Minibinder edits against peptide deformylase

A binder at this site on Actinomycetota peptide deformylase faces mixed chemistry: acidic side chains, nonpolar patches and exposed loop backbone lie close together, and any polar group stripped of water needs a new partner. The binding effects and structures described here are inferred by computation, not observed.

Target: MAVLPIRKFPDPVLREKTLPVEKIDDELHKLIKNMADTMYAAPGVGLAANQVGILKSVVVVDIDEGLMVFLNPEITWYGNETEEGEEGCLSVYPQEIQVMIPRSTKIRFKAKNEKGEPVEFEAEGLLARALQHEVDHIHGILILDRTSPEERRRALKDLAGKTLV

Starting minibinder, 63 residues: GPSAATPEERALIERAIRRLARSPAQEERLERYKAILAAGSPEALEEFRRDYAEFQKEMMRGQ

In silico complex, binder last:
Amino acid sequence: MAVLPIRKFPDPVLREKTLPVEKIDDELHKLIKNMADTMYAAPGVGLAANQVGILKSVVVVDIDEGLMVFLNPEITWYGNETEEGEEGCLSVYPQEIQVMIPRSTKIRFKAKNEKGEPVEFEAEGLLARALQHEVDHIHGILILDRTSPEERRRALKDLAGKTLV
Amino acid sequence: GPSAATPEERALIERAIRRLARSPAQEERLERYKAILAAGSPEALEEFRRDYAEFQKEMMRGQ
């Protein structure tokens, strides 16, 4: 078990572009295992590699249905219907900061699994929300960018107060 | 006595135990859930439902 340090806002690594995974090797499997261990220890339901300082397009998700691993994830279609939902982020002090985020209620999702096999499916509900969140991370997008200006201002004020205390 | 848990409830507790086993900070909760699964009493199951609802909220904040 290796729990990695989670990088915290405003660490620049959270804004960096991730690179595609091209090789399925022992180093990648070790990263995936460490990311899963980190997510579970937090505790959380999702984690992207740049949140642990590794600039690769790797996400892990477990919305209480078992671990899913996605390499080079891509959302190929966003449904027109959206729904506001509360989200937190392991990199943005999730015990203190939750913001309302509009997400598509359905998406089409494409990736490779940990064996390098292509997967493609339609996701909805909590899984759709989680996948949109994690795909944002690998593009350097945080929930602070997706929420309303009012919610963002409140969150940034709370973050400033947290660092002074 | 026989367990009051349905097969669905047992499966949920077992999945929760597997998740918690991967979280070193959750050792106390892990041991409580193992004890709940073994006891299977209505009182133990109610404790699980209450505690797991709180844990699910905590997990959902983490992405």
């Amino acid at each position: 078990m290796a729990v990695l340090p989670i990088r915290k806002f405003p660490d620049p690594v959270l804004r960096e572009k991730t690179l595609p995974v091209e090789k399925i090797d022992d180093e990648l499997h070790k990263l995936i295992k460490n990311m899963a261990d980190t997510m579970y220890a937090a505790p959380g339901v999702g984690l992207a590699a740049n949140q642990v300082g590794i600039l690769k397009s790797v996400v892990v998700v477990d919305i209480d249905e078992g671990l899913m691993v996605f390499l080079n994830p891509e959302i190929t279609w966003y449904g027109n219907e959206t729904e506001e939902g509360e989200e937190g982020c392991l990199s943005v002090y999730p015990q203190e900061i939750q913001v309302m985020i509009p997400r598509s209620t359905k998406i089409r999702f494409k990736a490779k699994n940990e064996k390098g096999e292509p997967v493609e499916f339609e996701a909805e509900g909590l899984l759709a929300r989680a996948l949109q969140h994690e795909v944002d991370h690998i593009h350097g997008i945080l929930i602070l960018d997706r929420t309303s200006p009012e919610e963002r201002r409140r969150a940034l004020k709370d973050l400033a107060g947290k660092t002074l205390v | 006595g026989p367990s009051a848990a349905t097969p669905e409830e047992r499966a949920l507790i077992e999945r929760a135990i597997r998740r918690l086993a991967r979280s070193p900070a959750q050792e106390e909760r892990l041991e409580r859930y193992k004890a709940i699964l073994a006891a299977g009493s209505p009182e133990a199951l109610e404790e699980f439902r209450r505690d797991y609802a709180e844990f699910q909220k905590e997990m959902m904040r983490g992405q």

Each mutant is made from the baseline, the best design so far. Edited residues belong to the binder, and their contact partners to the target.

1. R19K, Y52Q, R61K and Q63R. R19 forms salt bridges with target D62 and D64, Y52 hydrogen-bonds to D64, R61 touches Q98, and Q63 lies against V45, A130 and H133. The predicted effect on binding is strongly detrimental. The mutant cannot be placed reliably, so contacts cannot show which edit is responsible.

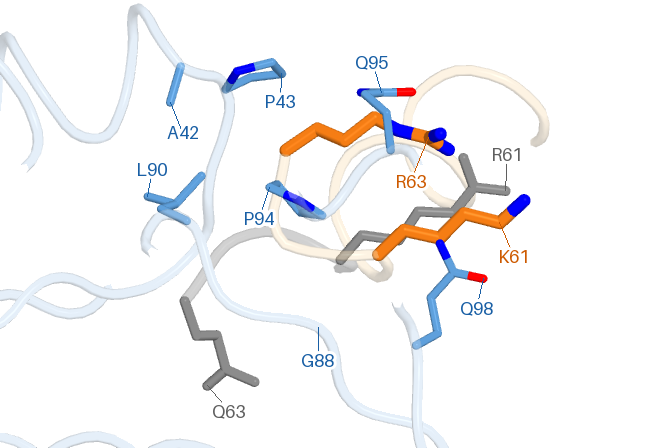
Q63R and R61K laid onto the earlier pose near target G88, L90 and Q98, with old side chains gray, new ones orange and target residues blue. Dashes in these pictures mark polar contacts in a single prediction; the description keeps to bonds found in a majority of the models.

2. E58D shortens a helix 3 side chain resting on target P43. The edit keeps predicted affinity about at baseline. D58 only grazes P43, suggesting that this contact contributes little. The edit is not kept.

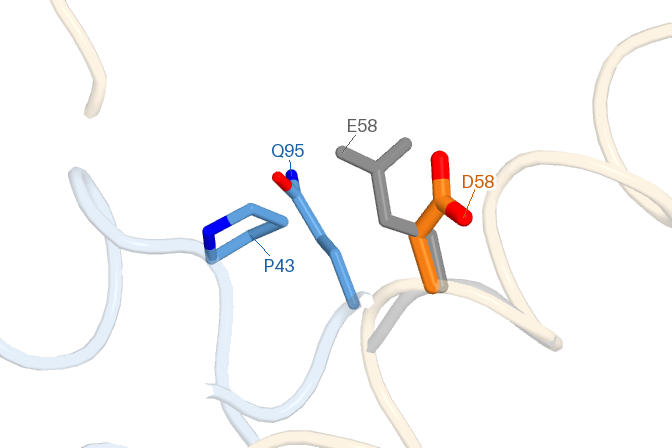
E58D with target P43 and Q95.

3. S23M replaces a loop serine hydrogen-bonded to the backbone of target Y40. Predicted affinity class: improved. M23 lies against Y40, and binder M59 gains target G44 and V45, although binder R19 loses its salt bridge to D62. A flexible nonpolar chain probably suits the tyrosine's surface. This mutant becomes the baseline.

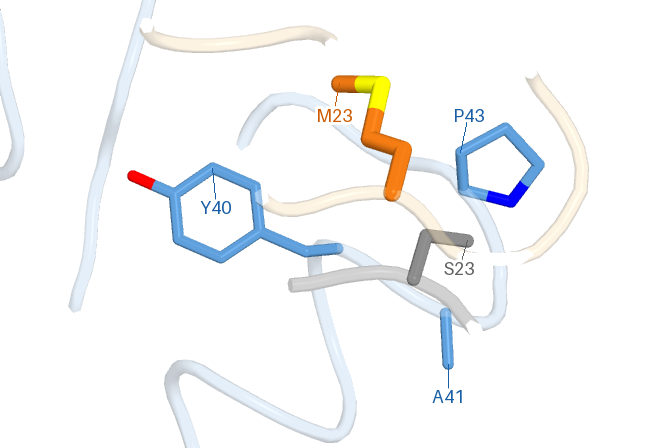
S23M with target Y40, A41 and P43.

4. Q63L changes the last residue, which touches target V45, A130 and H133 and makes backbone hydrogen bonds to Q51, L90 and H133. The mutant is predicted to be a weaker binder than the baseline. L63 keeps the packing and adds E87, but trades the Q51 and L90 bonds for one to G88. That trade, or packing lost at binder R19, M59 and M60, may be the cost in this background.

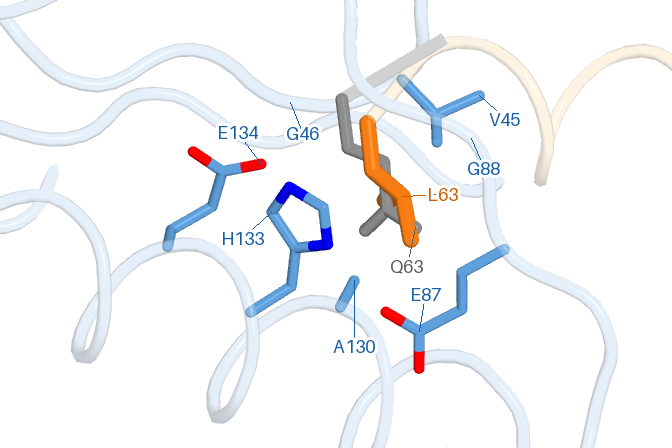
Q63L with target V45, E87, G88, A130 and H133.

5. R19D, P24I and R61S. R19 pairs with target D64, P24 touches A41, and R61 now pairs with E86. Following these edits, the target is expected to be bound far worse than by the baseline. No dependable pose emerges. Removing both cations and putting a carboxylate near D62 and D64 plausibly spoils the charge match.

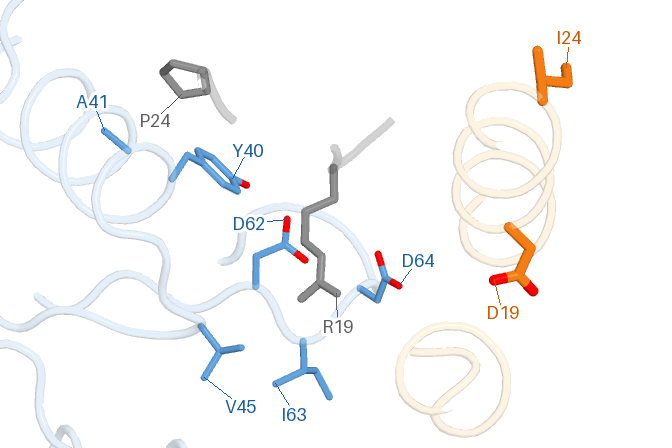
R19D and P24I laid onto the earlier pose near target Y40, A41, D62 and D64.

6. R19M, Q56S and R61P. The arginines pair with target D64 and E86, while Q56 brushes I63 and D64. The modelled effect on binding is strongly detrimental. The binder shifts: P61 sits against V45, A130 and H133, where binder Q63 lies in the baseline, M19 meets D62 and D64 without a charge, and S56 has no lasting partner. Lost salt bridges and proline's missing backbone NH may both contribute.

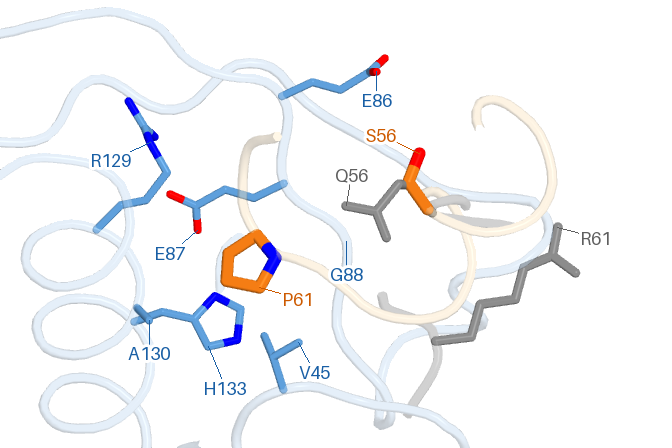
R61P and Q56S near target V45, E86 and H133, with the old binder laid onto the new pose.

7. A16M, R22T and R61G. A16 grazes target D64, R22 rests on Y40, and R61 engages E86, C89 and Q98. These edits sharply lower predicted affinity from baseline. The binding geometry is uncertain. Threonine and glycine both remove positive charge and may destabilize their helices.

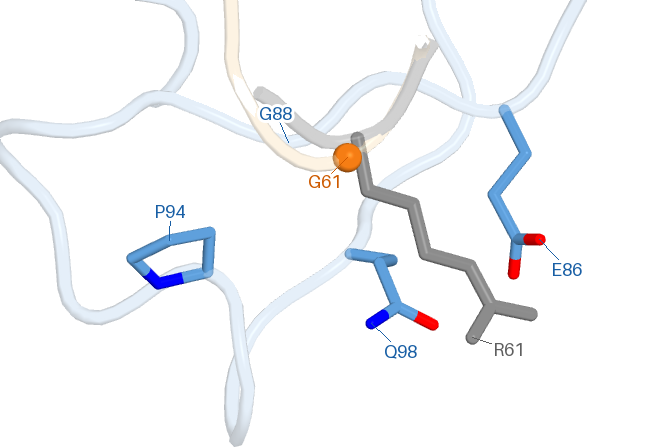
R61G with target E86, G88, P94 and Q98.

8. R15Y, R19K and P24W. R15 hydrogen-bonds to the backbone of target D64, R19 pairs with its carboxylate, and P24 touches A41. Predicted affinity class: severely compromised. Y15 hydrogen-bonds to D62, K19 to the backbone of D62 and I63, and W24 reaches V3 and A41. These contacts apparently fail to offset weaker charge pairing with the acidic loop, though no edit is isolated.

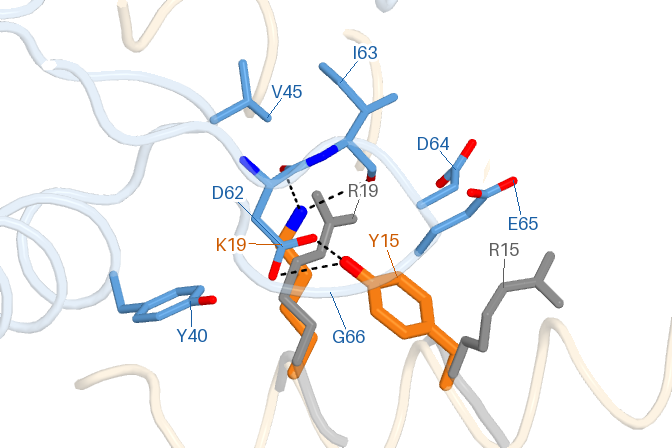
R19K and R15Y with target Y40, D62, D64 and E65.

9. Y52H, Q56N and R61E all fall in helix 3. Y52 hydrogen-bonds to target D64, Q56 skims it, and R61 pairs with E86. The mutant is computed to be a far weaker binder than the baseline. H52 keeps the hydrogen bond and N56 stays marginal, while E61 puts negative charge beside E86. Repulsion is a likely contributor.

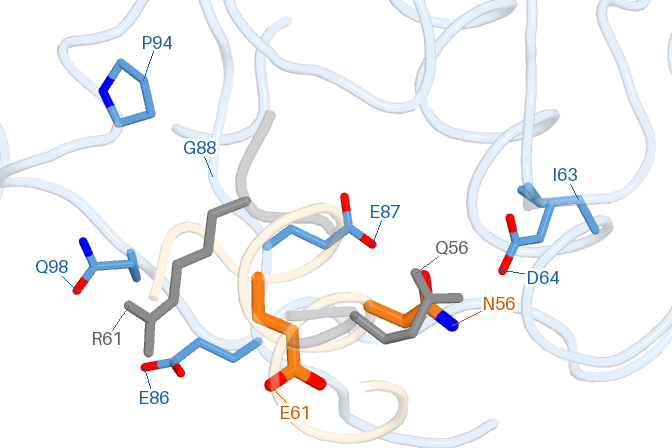
R61E and Q56N with target D64, E86 and Q98.

10. Q26K, E27R, A53E and F55N. Loop residue Q26 grazes target P43, and the others have no persistent partner. Following these edits, the target is expected to be bound better than by the baseline. K26 settles against P43 and N55 brushes D64, while R27 and E53 stay free. Closer packing or added positive charge near an acidic site may help. All four edits enter the baseline.

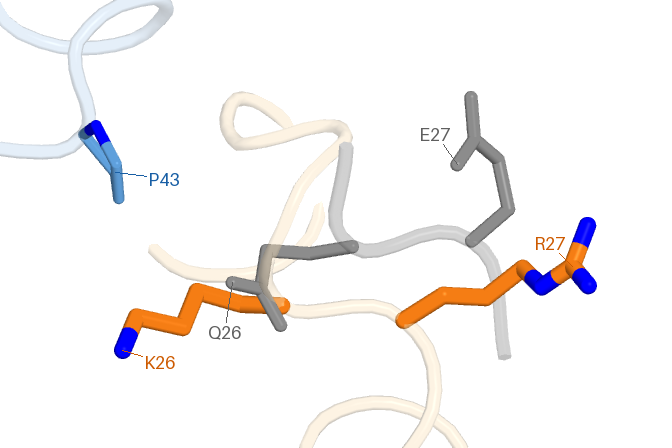
Q26K and E27R with target P43.

11. R15K, A16H, M23V and G62S. R15 contacts target D64 and E65, A16 skims D64, M23 covers Y40, P43 and G44, and G62 bonds backbone to backbone with V45. The predicted effect on binding is strongly detrimental. Without a trustworthy pose, shorter reach at binder positions 15 and 23 and crowding at 62 remain conjectures.

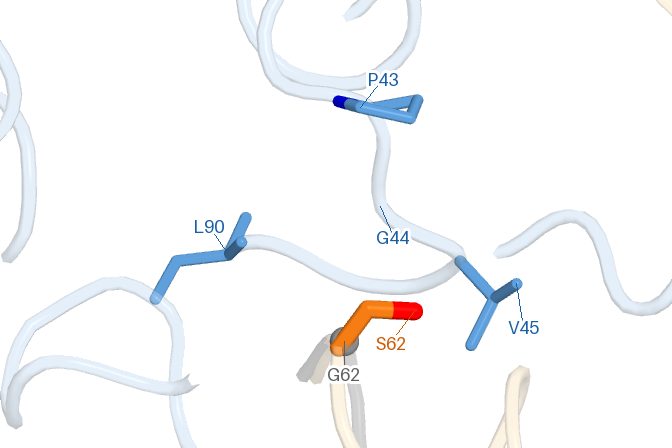
G62S with target P43, G44, V45 and L90.

12. P42A replaces a helix 3 proline with no regular target partner. The edit leaves modelled affinity about at baseline. The alanine also stays off the target, which probably explains the tolerance. It is not carried forward.

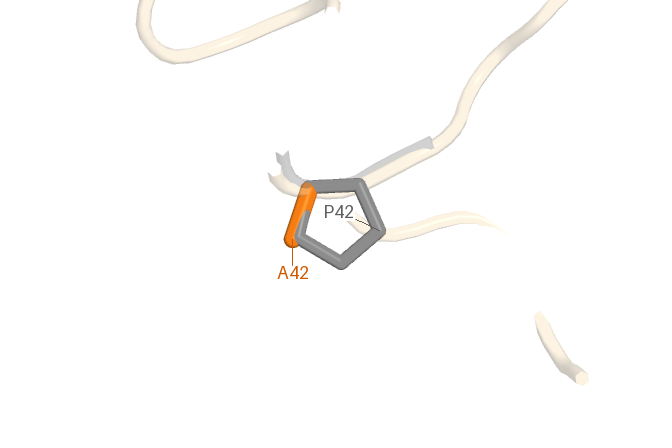
P42A, with no target residue close enough to draw.

13. R22V replaces a helix 1 arginine lying against target Y40. Predicted affinity class: severely compromised. V22 still touches Y40, and contacts elsewhere are both gained and lost, so they do not explain so large a drop. Lost charge or valine's low helix propensity could matter.

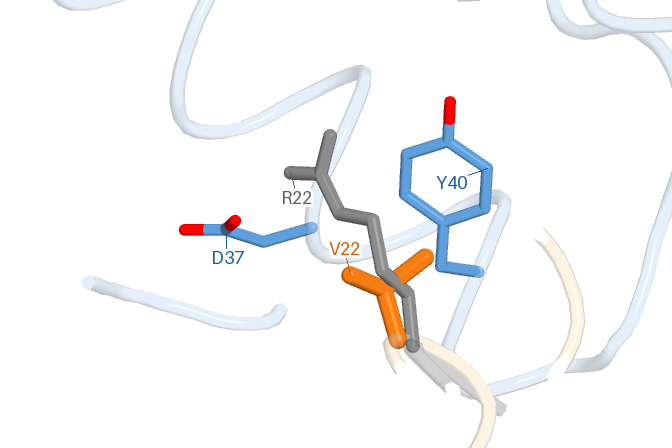
R22V with target D37 and Y40.

14. L12G, R15K and G62N. L12 grazes target D64, R15 bonds to the D64 backbone and touches E65, and G62 bonds to V45. The mutant is predicted to be a weaker binder than the baseline. G12 loses contact, K15 pairs with E65 but releases D64, and N62 keeps the V45 bond. A looser hold on D64, or glycine in helix 1, may be responsible.

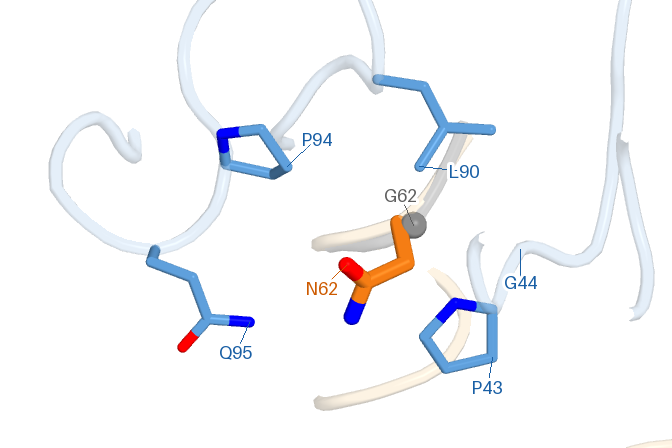
G62N with target P43, G44 and L90.

15. A4S, R19K and Q63L. A4 is off the interface, R19 pairs with target D64, and Q63 touches A130 and H133 while bonding to G88, L90 and H133. Following these edits, the target is expected to be bound better than by the baseline. S4 stays free, K19 keeps the salt bridge and gains Y40, and L63 adds E87 but loses L90. Unlike in mutant 4, there is no Q51 bond to forfeit, which may make leucine affordable, though the gain could come from the other edits. All three are kept.

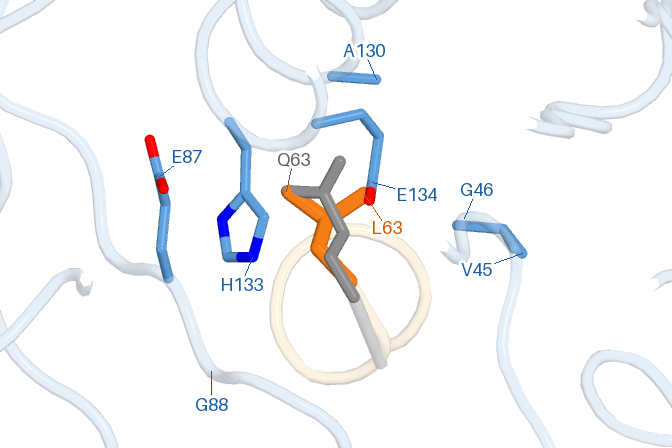
Q63L with target E87, G88, A130 and H133.

16. M60N, R61L, G62Q and L63K rewrite the C-terminus. M60 touches target L126 and R129, R61 pairs with E86, G62 bonds to V45, and L63 rests on A130 and H133. The computed effect on binding is strongly detrimental. No reliable placement is found, plausibly because nonpolar packing and a salt bridge are removed together.

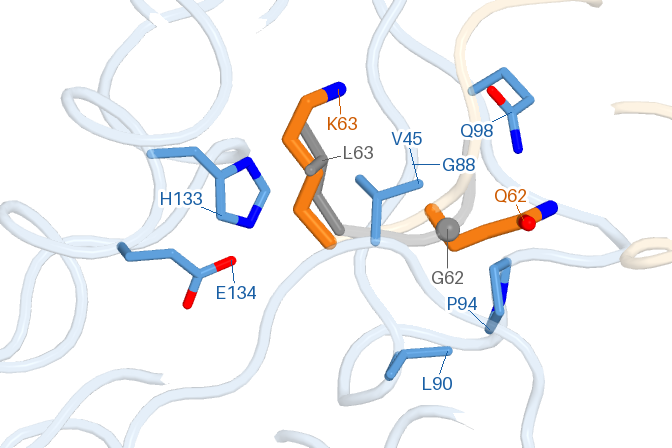
L63K and G62Q with target V45, G88, L90 and H133.

17. R15K, A16N and M23Y. R15 holds target D64 and E65, A16 brushes D64, and M23 covers Y40 and P43. These edits greatly lower predicted affinity from baseline. K15 and N16 disengage, while Y23 leaves P43 and hydrogen-bonds to D62 and G66. Binder K19 switches its salt bridge from D64 to E65, suggesting that the tyrosine may displace it.

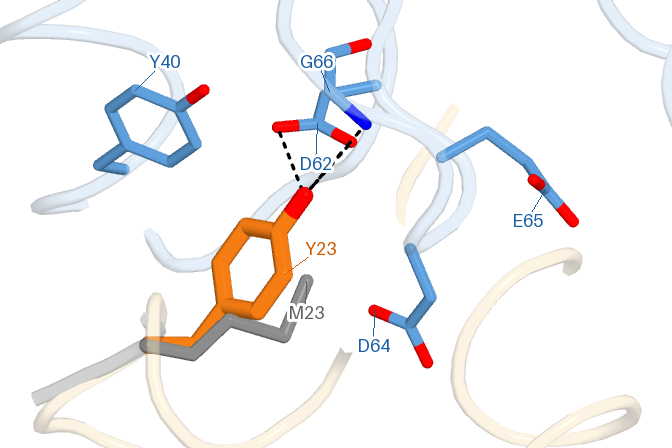
M23Y near target Y40, D62, D64 and G66, with the old binder laid onto the new pose.

The best design is mutant 15, predicted to bind far better than the start. It carries A4S, R19K, S23M, Q26K, E27R, A53E, F55N and Q63L.

Final sequence: GPSSATPEERALIERAIRKLARMPAKRERLERYKAILAAGSPEALEEFRRDYEENQKEMMRGL

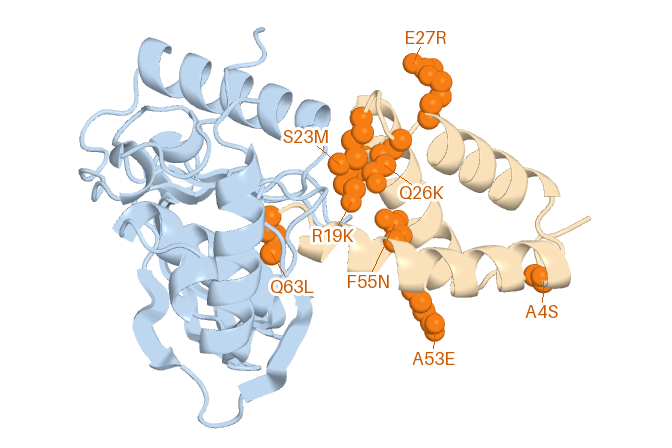
The final complex, with the target pale blue, the binder pale orange and side chains that differ from the start as orange spheres.

The predictions favor a binder that meets the target's acids with cations: R15 at target D64 and E65, lysine or arginine at position 19 against D64, and R61 at E86. Binder Y52 adds a hydrogen bond to D64. Over target Y40 and P43 they favor long, flexible side chains, with R22 and M23 supported by single edits and K26 only as part of a group. At the binder's C-terminus, M59, M60 and L63 supply nonpolar packing against target V45, L126, A130 and H133, while the backbone bonds to V45 and G88. Whether leucine or glutamine suits position 63 appears to depend on the surrounding sequence.

The predictions disfavor valine at binder position 22. They also disfavor every mutant that replaces R15, R61 or G62 or removes the positive charge at 19, although those warnings rest on combined edits.